Engineer: An aspartate on one of the target's helices meets two phenylalanines and an arginine from our nanobody. The target is a HIT domain-containing protein from Coriobacteriales.

Target sequence: MSGTEPVIWSDENFEIRLPNRPHVDRDDGGHLVVYPKRDVSFRSELPVQEAQALAVLLQALEEAYLFAMRARGLDMVWLNIQDNGNWSLLTDKPRHFHVHLYGRCRTEHGQTPGQALVFPDPHSAIYDEKKQLDEGDIAAIIDRLEANIQKLASQEHGQPYPLR

Starting nanobody: QVQLQESGGGLVQAGGSLRLSCAAAGRTDGIVSMGWFRQAPGKEREFVGTMLWPGGRTYYADSVKGRFIISRDNAKNTVYLQMNSLKPEDTAVYYCAAISFDKSENRYNRYWGQGTQVTVSS

This is the structural model for those sequences.
């Protein structure tokens, strides 16, 4: 039985987790999730500074994910970044805001290429067949992500996202 | 917790070779990868190459591919960087880097060595 999902990276505000039951198979592009450490149900409940930090993290993670998975041989053409709250209607678990990242490959098998991602209900056995990102994928993503974050921190003198 | 210690840096002429070593100590049973980054003066730290610990597959930055070779000691927990055909632009502090999965915390952690200087003179 899978327990808590592994944390692959974190900072003071967020964790990136590896889903135990990914929605997108590794060979179709894979799946990662970003969770705020703050217990919030909706994105709008984040303090402004954390919402801005999330945007910057997602920018850095998107590039890292695409770069790393292409370097590892996937024909990744896109990354869907989604807030999926609809399954909270099907469970009695507390609602927690989180952001999904789904890789999209030209030749994805488990979805119809060029169409919206379709995910059956969370209890479907189809998710048991899907492969997680492997240790090499994770290592490559972390390496690139950390470089991206360092680069973006050096750019803060230009203040592309000023705080009020 | 993983501790990393680099050695083998130094001064070498362009076209020469140098071999770096990195030994891991501490909780090494969760190591997923070991590899190398470098940081030249005034530049950001950049990826050089890594070895996935299960299976030994290696990946390299384009700038070093074909010239640098990562290997490991079969006795384990030591990774090497063989640097051939060195160029002045390879001058940098080289850092050993590891990613380790901690099963009790269910989390991946990044560890860095202290760095070793490599200087390539023209």
């Amino acid at each position: 039985m899978s327990g808590t999902e592994p944390v692959i990276w974190s900072d003071e505000n967020f964790e990136i987790r590896l889903p135990n039951r990914p929605h997108v198979d590794r060979d179709d592009g894979g799946h990662l999730v970003v969770y705020p450490k703050r217990d919030v149900s909706f994105r709008s409940e984040l303090p402004v500074q954390e919402a801005q930090a999330l945007a910057v993290l997602l920018q850095a993670l998107e590039e890292a994910y695409l770069f790393a998975m292409r370097a590892r041989g996937l024909d990744m053409v896109w990354l869907n970044i989604q807030d999926n709250g609809n399954w909270s209607l099907l469970t009695d678990k507390p609602r927690h805001f989180h952001v999904h990242l789904y890789g999209r490959c030209r030749t994805e098998h488990g979805q119809t290429p060029g169409q919206a991602l379709v995910f059956p209900d969370p209890h479907s056995a189809i998710y048991d067949e899907k492969k997680q990102l492997d240790e090499g994928d994770i290592a490559a993503i972390i390496d690139r992500l950390e470089a991206n974050i360092q680069k973006l921190a050096s750019q803060e003198h230009g203040q592309p996202y000023p705080l009020r | 917790q993983v501790q990393l210690q680099e050695s083998g840096g130094g001064l070498v002429q362009a076209g020469g070779s140098l071999r770096l070593s990195c030994a891991a100590a501490g909780r090494t049973d969760g190591i997923v990868s070991m590899g190398w980054f470098r940081q030249a003066p005034g530049k950001e730290r950049e990826f050089v190459g890594t070895m996935l610990w299960p299976g030994g597959r290696t990946y390299y930055a384009d700038s070093v591919k074909g010239r640098f070779i990562i290997s490991r000691d079969n006795a384990k927990n030591t990774v090497y960087l063989q640097m051939n055909s060195l160029k002045p632009e390879d001058t940098a502090v080289y850092y050993c880097a590891a990613i380790s999965f901690d099963k009790s915390e269910n989390r991946y952690n990044r560890y860095w060595g202290q760095g070793t200087q490599v200087t390539v003179s023209s």

How do they fit together?

Analyst: These structures and every effect on binding come from computer prediction, not laboratory testing. Numbering runs sequentially along each chain. That aspartate is Asp143, flanked on the target's helix by Ala139, Ile142 and Glu146. The binder's CDR3 covers part of this helix and pairs backbones with the target's strand at Val7, while CDR2 lies near the target's Arg72. Each design is compared with the parent, the best so far.

Engineer: Is predicted binding preserved, improved or reduced following R57S?

Analyst: Improved. The binder's Arg57, in CDR2, sits close to the target's Arg72. Serine makes no lasting contact, so the gain probably comes from removing repulsion between positive charges. This design becomes the parent.

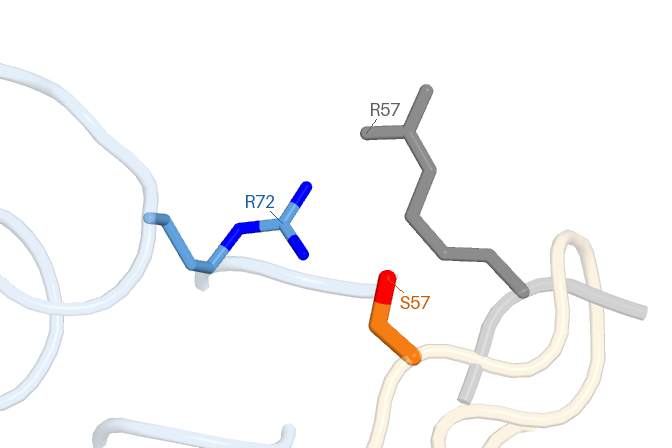
R57S near Arg72, with the old side chain gray, the new one orange and target residues blue. In every panel, a dashed line is a polar contact in that particular model; the text follows the consensus of the predictions, so the two can differ.

Engineer: Does S33Y with R110K favour binding in the model, or disfavour it?

Analyst: Disfavours it heavily, leaving no reliable docking arrangement. In the parent, CDR1's Ser33 grazes the target's Ala139 and Asp143, and CDR3's Arg110 forms salt bridges with Asp143 and Glu146. Tyrosine may crowd the helix, or lysine may bridge less well; this pair cannot separate the two.

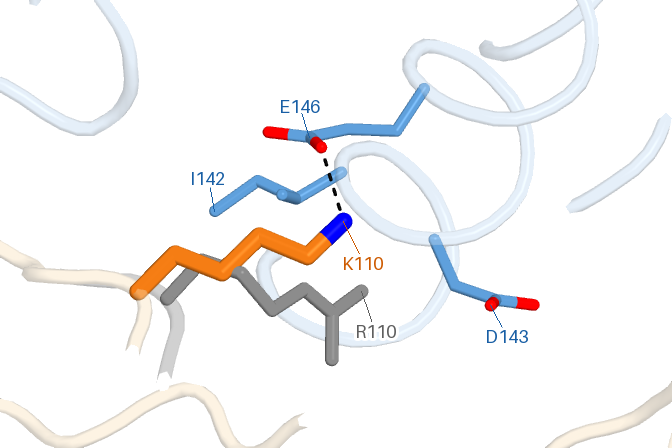
R110K beside the target's Ile142, Asp143 and Glu146.

Engineer: With S33H alone, is the design expected to bind more tightly or more loosely?

Analyst: Much more loosely. Histidine rests against the target's Ala139 and hydrogen-bonds to Asp143, but the binder's Phe47 loses its contact with Asp143. I infer that a ring is too bulky here, even when it adds a bond.

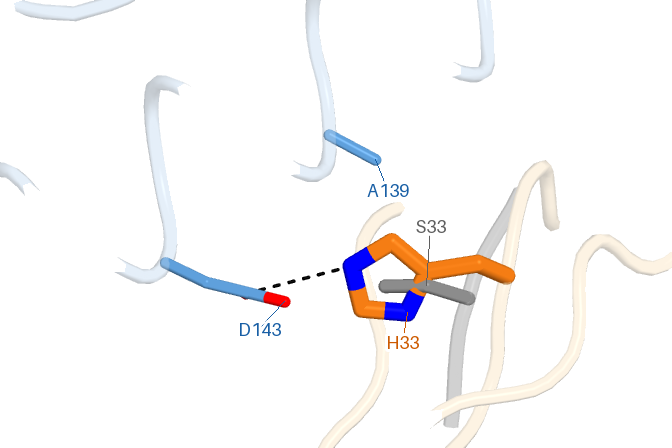
S33H beside the target's Ala139 and Asp143.

Engineer: Is predicted binding better after Y108L, or not?

Analyst: It's far worse. CDR3's Tyr108 makes a backbone hydrogen bond with the target's Val7 and lies against Ile8 and Ile138, touching both strand and helix. With leucine, the model cannot place the binder confidently. Hydrophobic character alone seems insufficient.

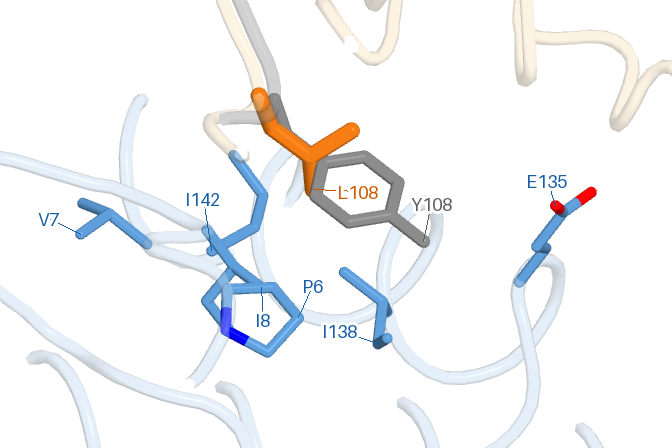
Y108L among the target's Val7, Ile8 and Ile138.

Engineer: What's the computed verdict on Y59V with Y108I?

Analyst: Unfavourable: much weaker binding, again without a dependable pose. CDR2's Tyr59 has no persistent contact in this parent. Losing the ring at 108 is the likelier cause, given the leucine result, though valine may contribute.

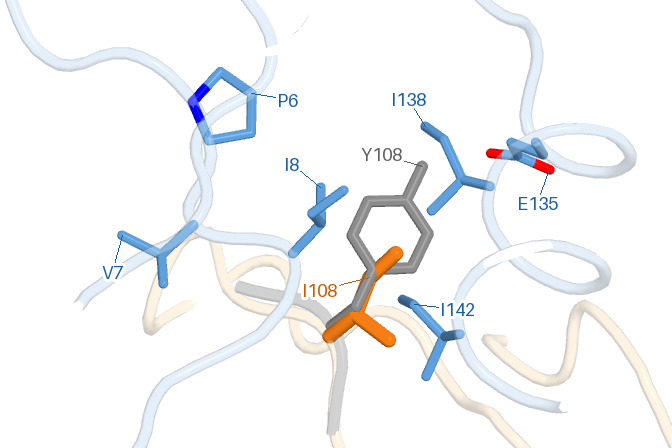
Y108I among the target's Val7, Ile8 and Ile138.

Engineer: Does Y108F preserve, improve or reduce modelled binding?

Analyst: Preserves it. Phenylalanine keeps the contacts with the target's Val7, Ile8 and Ile138, and also touches Glu135. The flat aromatic ring appears to matter, while the hydroxyl is dispensable. With no clear gain, the parent keeps tyrosine.

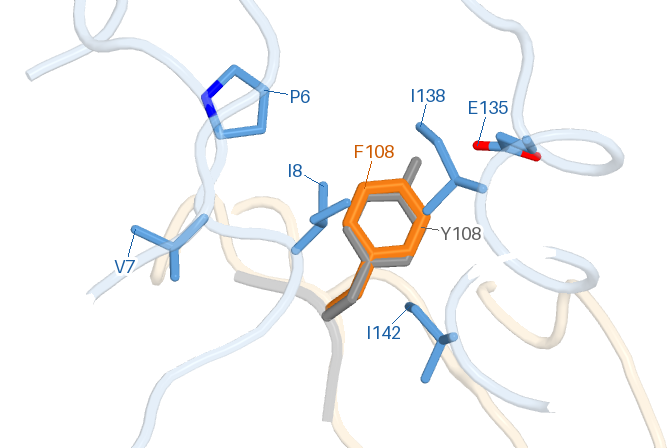
Y108F among the target's Val7, Ile8, Glu135 and Ile138.

Engineer: Do G55D and I99L together favour or disfavour predicted binding?

Analyst: They favour it, and both carry forward. In CDR2, Asp55 forms a salt bridge with the target's Arg72, where glycine had no stable contact. In CDR3, Leu99 covers the target's Ala139 and Ile142 as isoleucine did. The binder's Leu52 also reaches Ala139, while its Phe47 leaves Asp143. The charge pair is a plausible explanation, but neither change is tested alone.

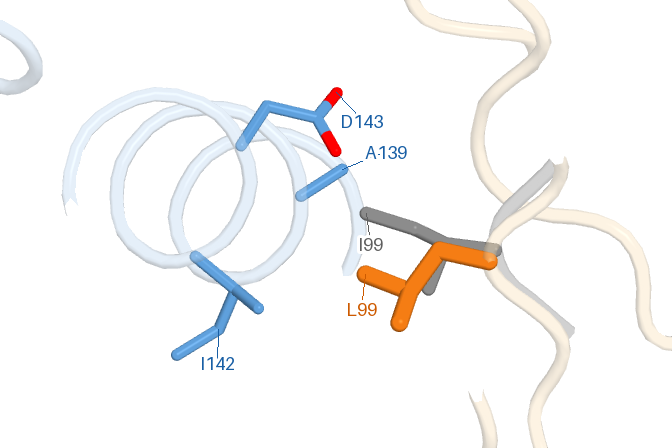
I99L beside the target's Ala139, Ile142 and Asp143.

Engineer: Should L99F with R110Y bind more tightly or more loosely than this new parent?

Analyst: Neither; it is predicted to bind about as well, so the parent stays. Phe99 extends its packing to the target's Ile138. Tyr110 gives up the salt bridges, but lies along Ile142, Asp143 and Glu146 and hydrogen-bonds to Asp143. The binder's Tyr108 also gains a hydrogen bond to Glu135. These additions may offset the lost charge pairing.

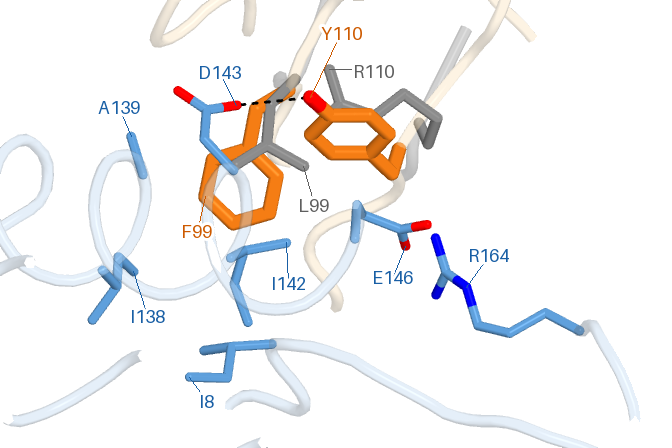
L99F and R110Y against the target's Ile138, Ala139, Ile142, Asp143 and Glu146.

Engineer: Is binding expected to be better after T50K, or not?

Analyst: No, worse. CDR2's Thr50 touches and hydrogen-bonds to the target's Asp143. Lysine makes a salt bridge there instead, but the binder's Leu52 loses Ala139 and its Asp55 loses Arg72. Fitting the longer side chain seems to unsettle the rest of the loop.

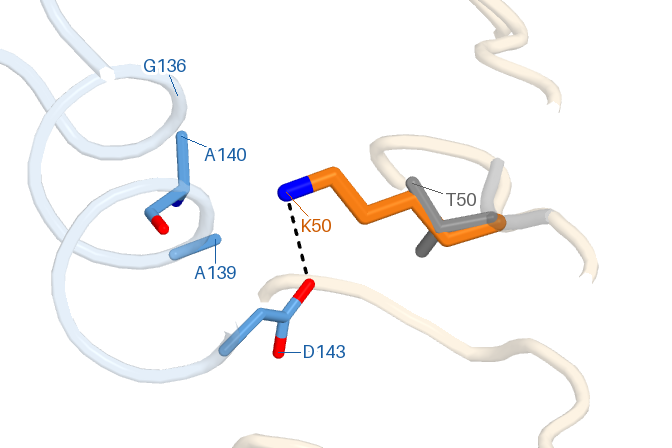
T50K near the target's Ala139, Ala140 and Asp143, with the old binder overlaid on the new pose.

Engineer: What's the model's verdict on R110E?

Analyst: Unfavourable: far weaker binding. The salt bridges to the target's Asp143 and Glu146 vanish. Glutamate still touches Glu146, but now sets one negative charge against another, probably replacing attraction with repulsion.

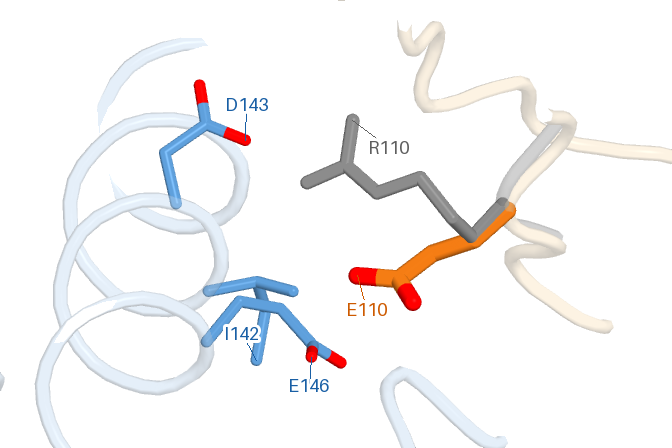
R110E facing the target's Ile142, Asp143 and Glu146.

Engineer: Following L99K, is predicted binding preserved, improved or reduced?

Analyst: Sharply reduced, and no trustworthy pose emerges. Leucine covers the target's nonpolar Ala139 and Ile142. Burying a charge on that patch is likely costly, even with acidic residues nearby.

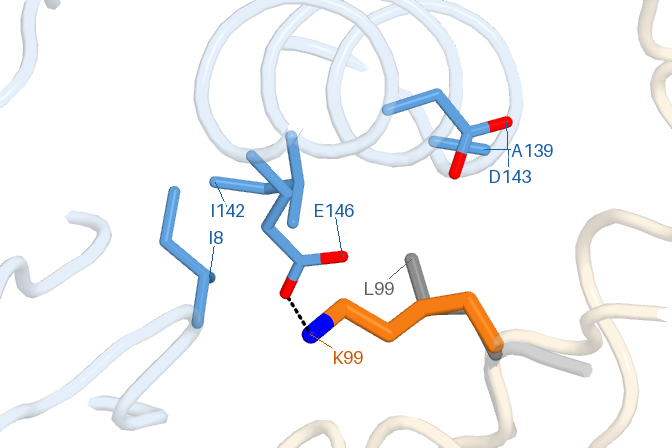
L99K near the target's Ala139, Ile142, Asp143 and Glu146.

Engineer: Does the model have P54K favouring or disfavouring binding?

Analyst: Favouring it strongly, and this becomes the parent. CDR2's Pro54 rests on the target's Glu135, whereas lysine holds no steady contact. In the binder's framework, Phe37 and Phe47 gain contacts with Asp143, and Glu44 with Gln150. Meanwhile, Thr50 packs less against Asp143, Leu52 leaves Ala139, and the Asp55 bridge to Arg72 disappears. Removing proline may let the loop settle differently, but the contacts don't clearly explain so large a gain.

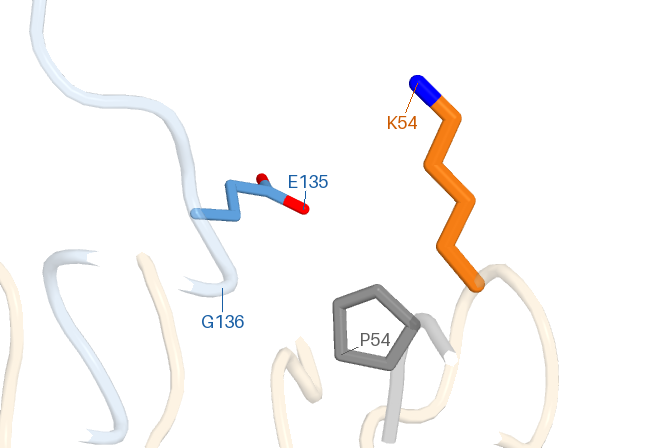
P54K near the target's Glu135 and Gly136.

Engineer: Is the N106G design predicted to hold the target more tightly or more loosely?

Analyst: About equally, so the parent keeps asparagine. In CDR3, Asn106 hydrogen-bonds to the backbone of the target's Thr4 and leans on Pro6. Glycine loses both contacts but keeps the backbone bond to Val7, and the binder's Phe101 moves in against Pro6. Backbone pairing seems to matter more here than the side chain.

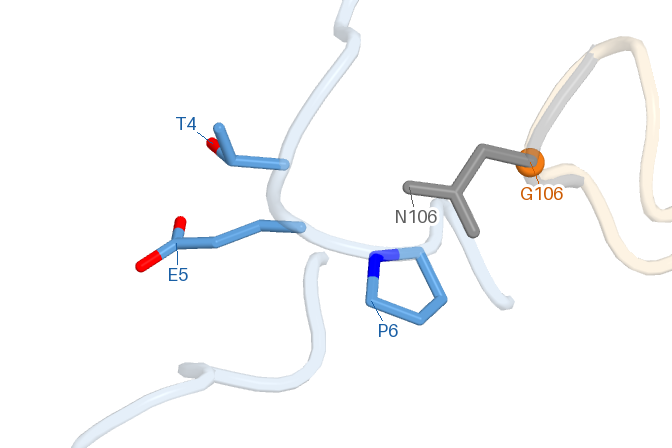
N106G beside the target's Thr4, Glu5 and Pro6.

Engineer: Is computed binding any better after L99T?

Analyst: No, it's much worse. Leucine sits on the target's Ala139, while the smaller, more polar threonine only brushes Ile142 and Asp143. The binder's Arg110 also loses its salt bridge and packing with Glu146. A sizeable nonpolar residue at 99 may help hold its neighbours against the helix.

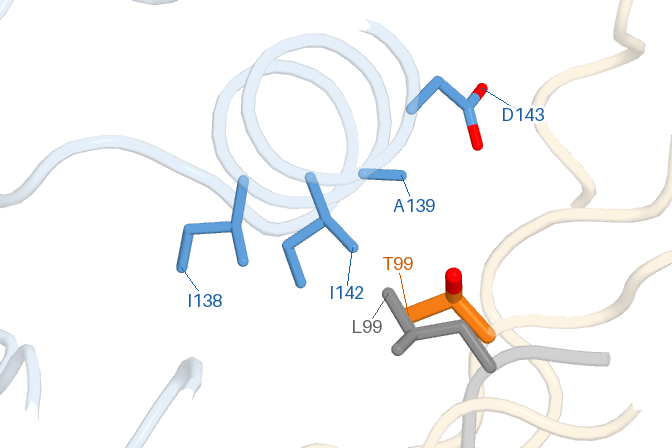
L99T near the target's Ile138, Ala139, Ile142 and Asp143.

Engineer: And the predicted verdict on R110F?

Analyst: Unfavourable: weaker binding. Phenylalanine lies against the target's Ile142 and Glu146 but forms neither salt bridge, and the binder's Thr50 loses its hydrogen bond to Asp143. New packing by its Phe37 and Leu99 apparently fails to compensate. The earlier tyrosine could still bond to Asp143, although it came with L99F, which blurs the comparison.

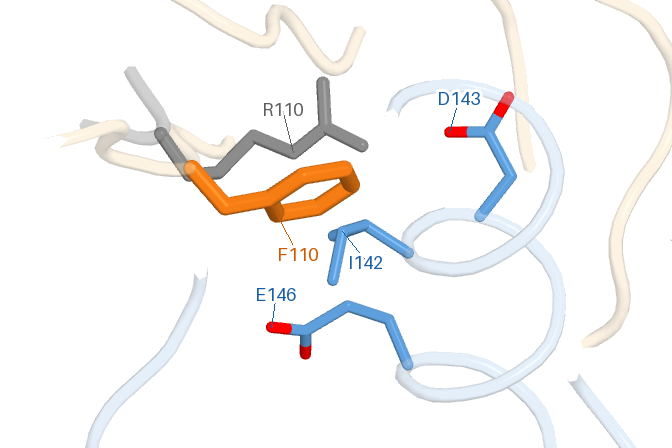
R110F facing the target's Ile142, Asp143 and Glu146.

Engineer: Is modelled binding preserved, improved or reduced by V32G with T50Y?

Analyst: Greatly reduced, and the binder shifts position. In CDR1, glycine scarcely reaches the target's Glu135, which valine rested against. Tyr50 trades the hydrogen bond to Asp143 for packing on Gly136 and Ala139. Despite new contacts elsewhere, the binder's Phe47 loses Asp143 and its Tyr59 loses a bond to Ala140's backbone. Crowding at 50 would fit the T50K result, but either change could be responsible.

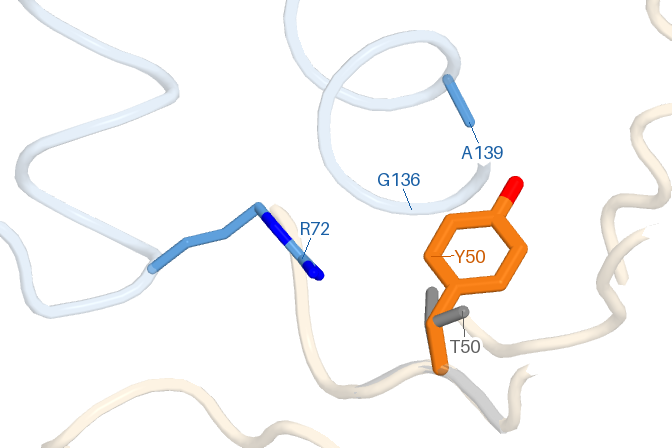
V32G and T50Y's position 50 near the target's Arg72, Gly136 and Ala139, with the old binder overlaid on the new pose.

Engineer: Does S57K favour or disfavour binding in the prediction?

Analyst: Disfavours it. Neither serine nor lysine makes sustained contact with the target. However, the binder's Tyr59 leaves Ala140 to hydrogen-bond with Arg72, and its Thr50 loses the bond to Asp143. As with the original arginine, a long, positive side chain seems unwelcome, though here the effect looks indirect.

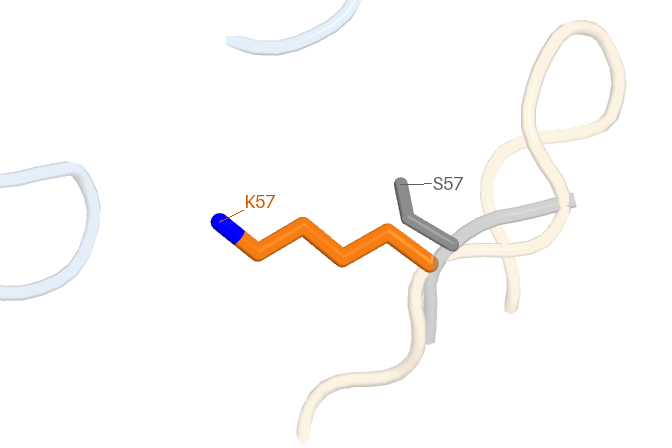
S57K, with no target residue close enough to be drawn.

Engineer: Which design comes out best overall?

Analyst: The one combining P54K, G55D, R57S and I99L. It has a confidently modelled interface and is predicted to bind far better than the starting nanobody.

Final sequence: QVQLQESGGGLVQAGGSLRLSCAAAGRTDGIVSMGWFRQAPGKEREFVGTMLWKDGSTYYADSVKGRFIISRDNAKNTVYLQMNSLKPEDTAVYYCAALSFDKSENRYNRYWGQGTQVTVSS

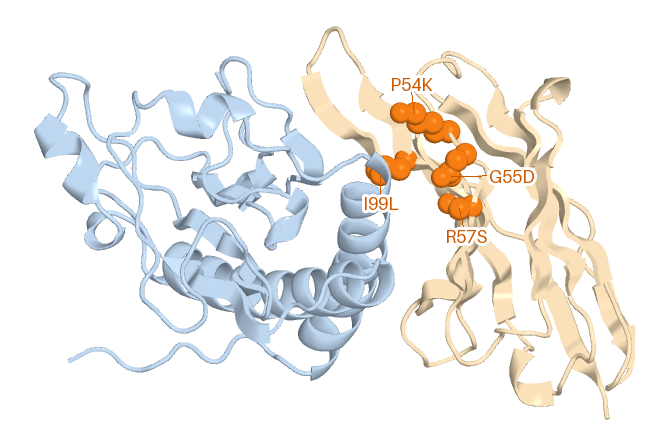
The final complex, with the target pale blue, the binder pale orange and the changed side chains as orange spheres.

Engineer: So what does this target want from a binder?

Analyst: The predictions favour a CDR3 that grips strand and helix together. Binder positions 106 and 108 pair backbones with the target's Val7, and Arg107 reaches Ser10 and Glu15. Position 106 tolerates glycine, but 108 needs an aromatic ring against Ile8 and Ile138. Position 99 suits a substantial hydrophobic side chain over Ala139, and arginine at 110 complements Asp143 and Glu146.

Around the target's Asp143, they favour keeping the binder's Phe37, Phe47 and Tyr59, with small polar residues at 33 and 50. In CDR2, they prefer serine at 57 and lysine over proline at 54. Asp55 stays, though its own contribution is uncertain.

They argue against bulk at 33 or 50, leucine in place of the ring at 108, lysine or threonine at 99, an acid or a purely nonpolar ring at 110, and positive charge at 57. A new hydrogen bond or salt bridge to Asp143 is not enough when the surrounding fit suffers.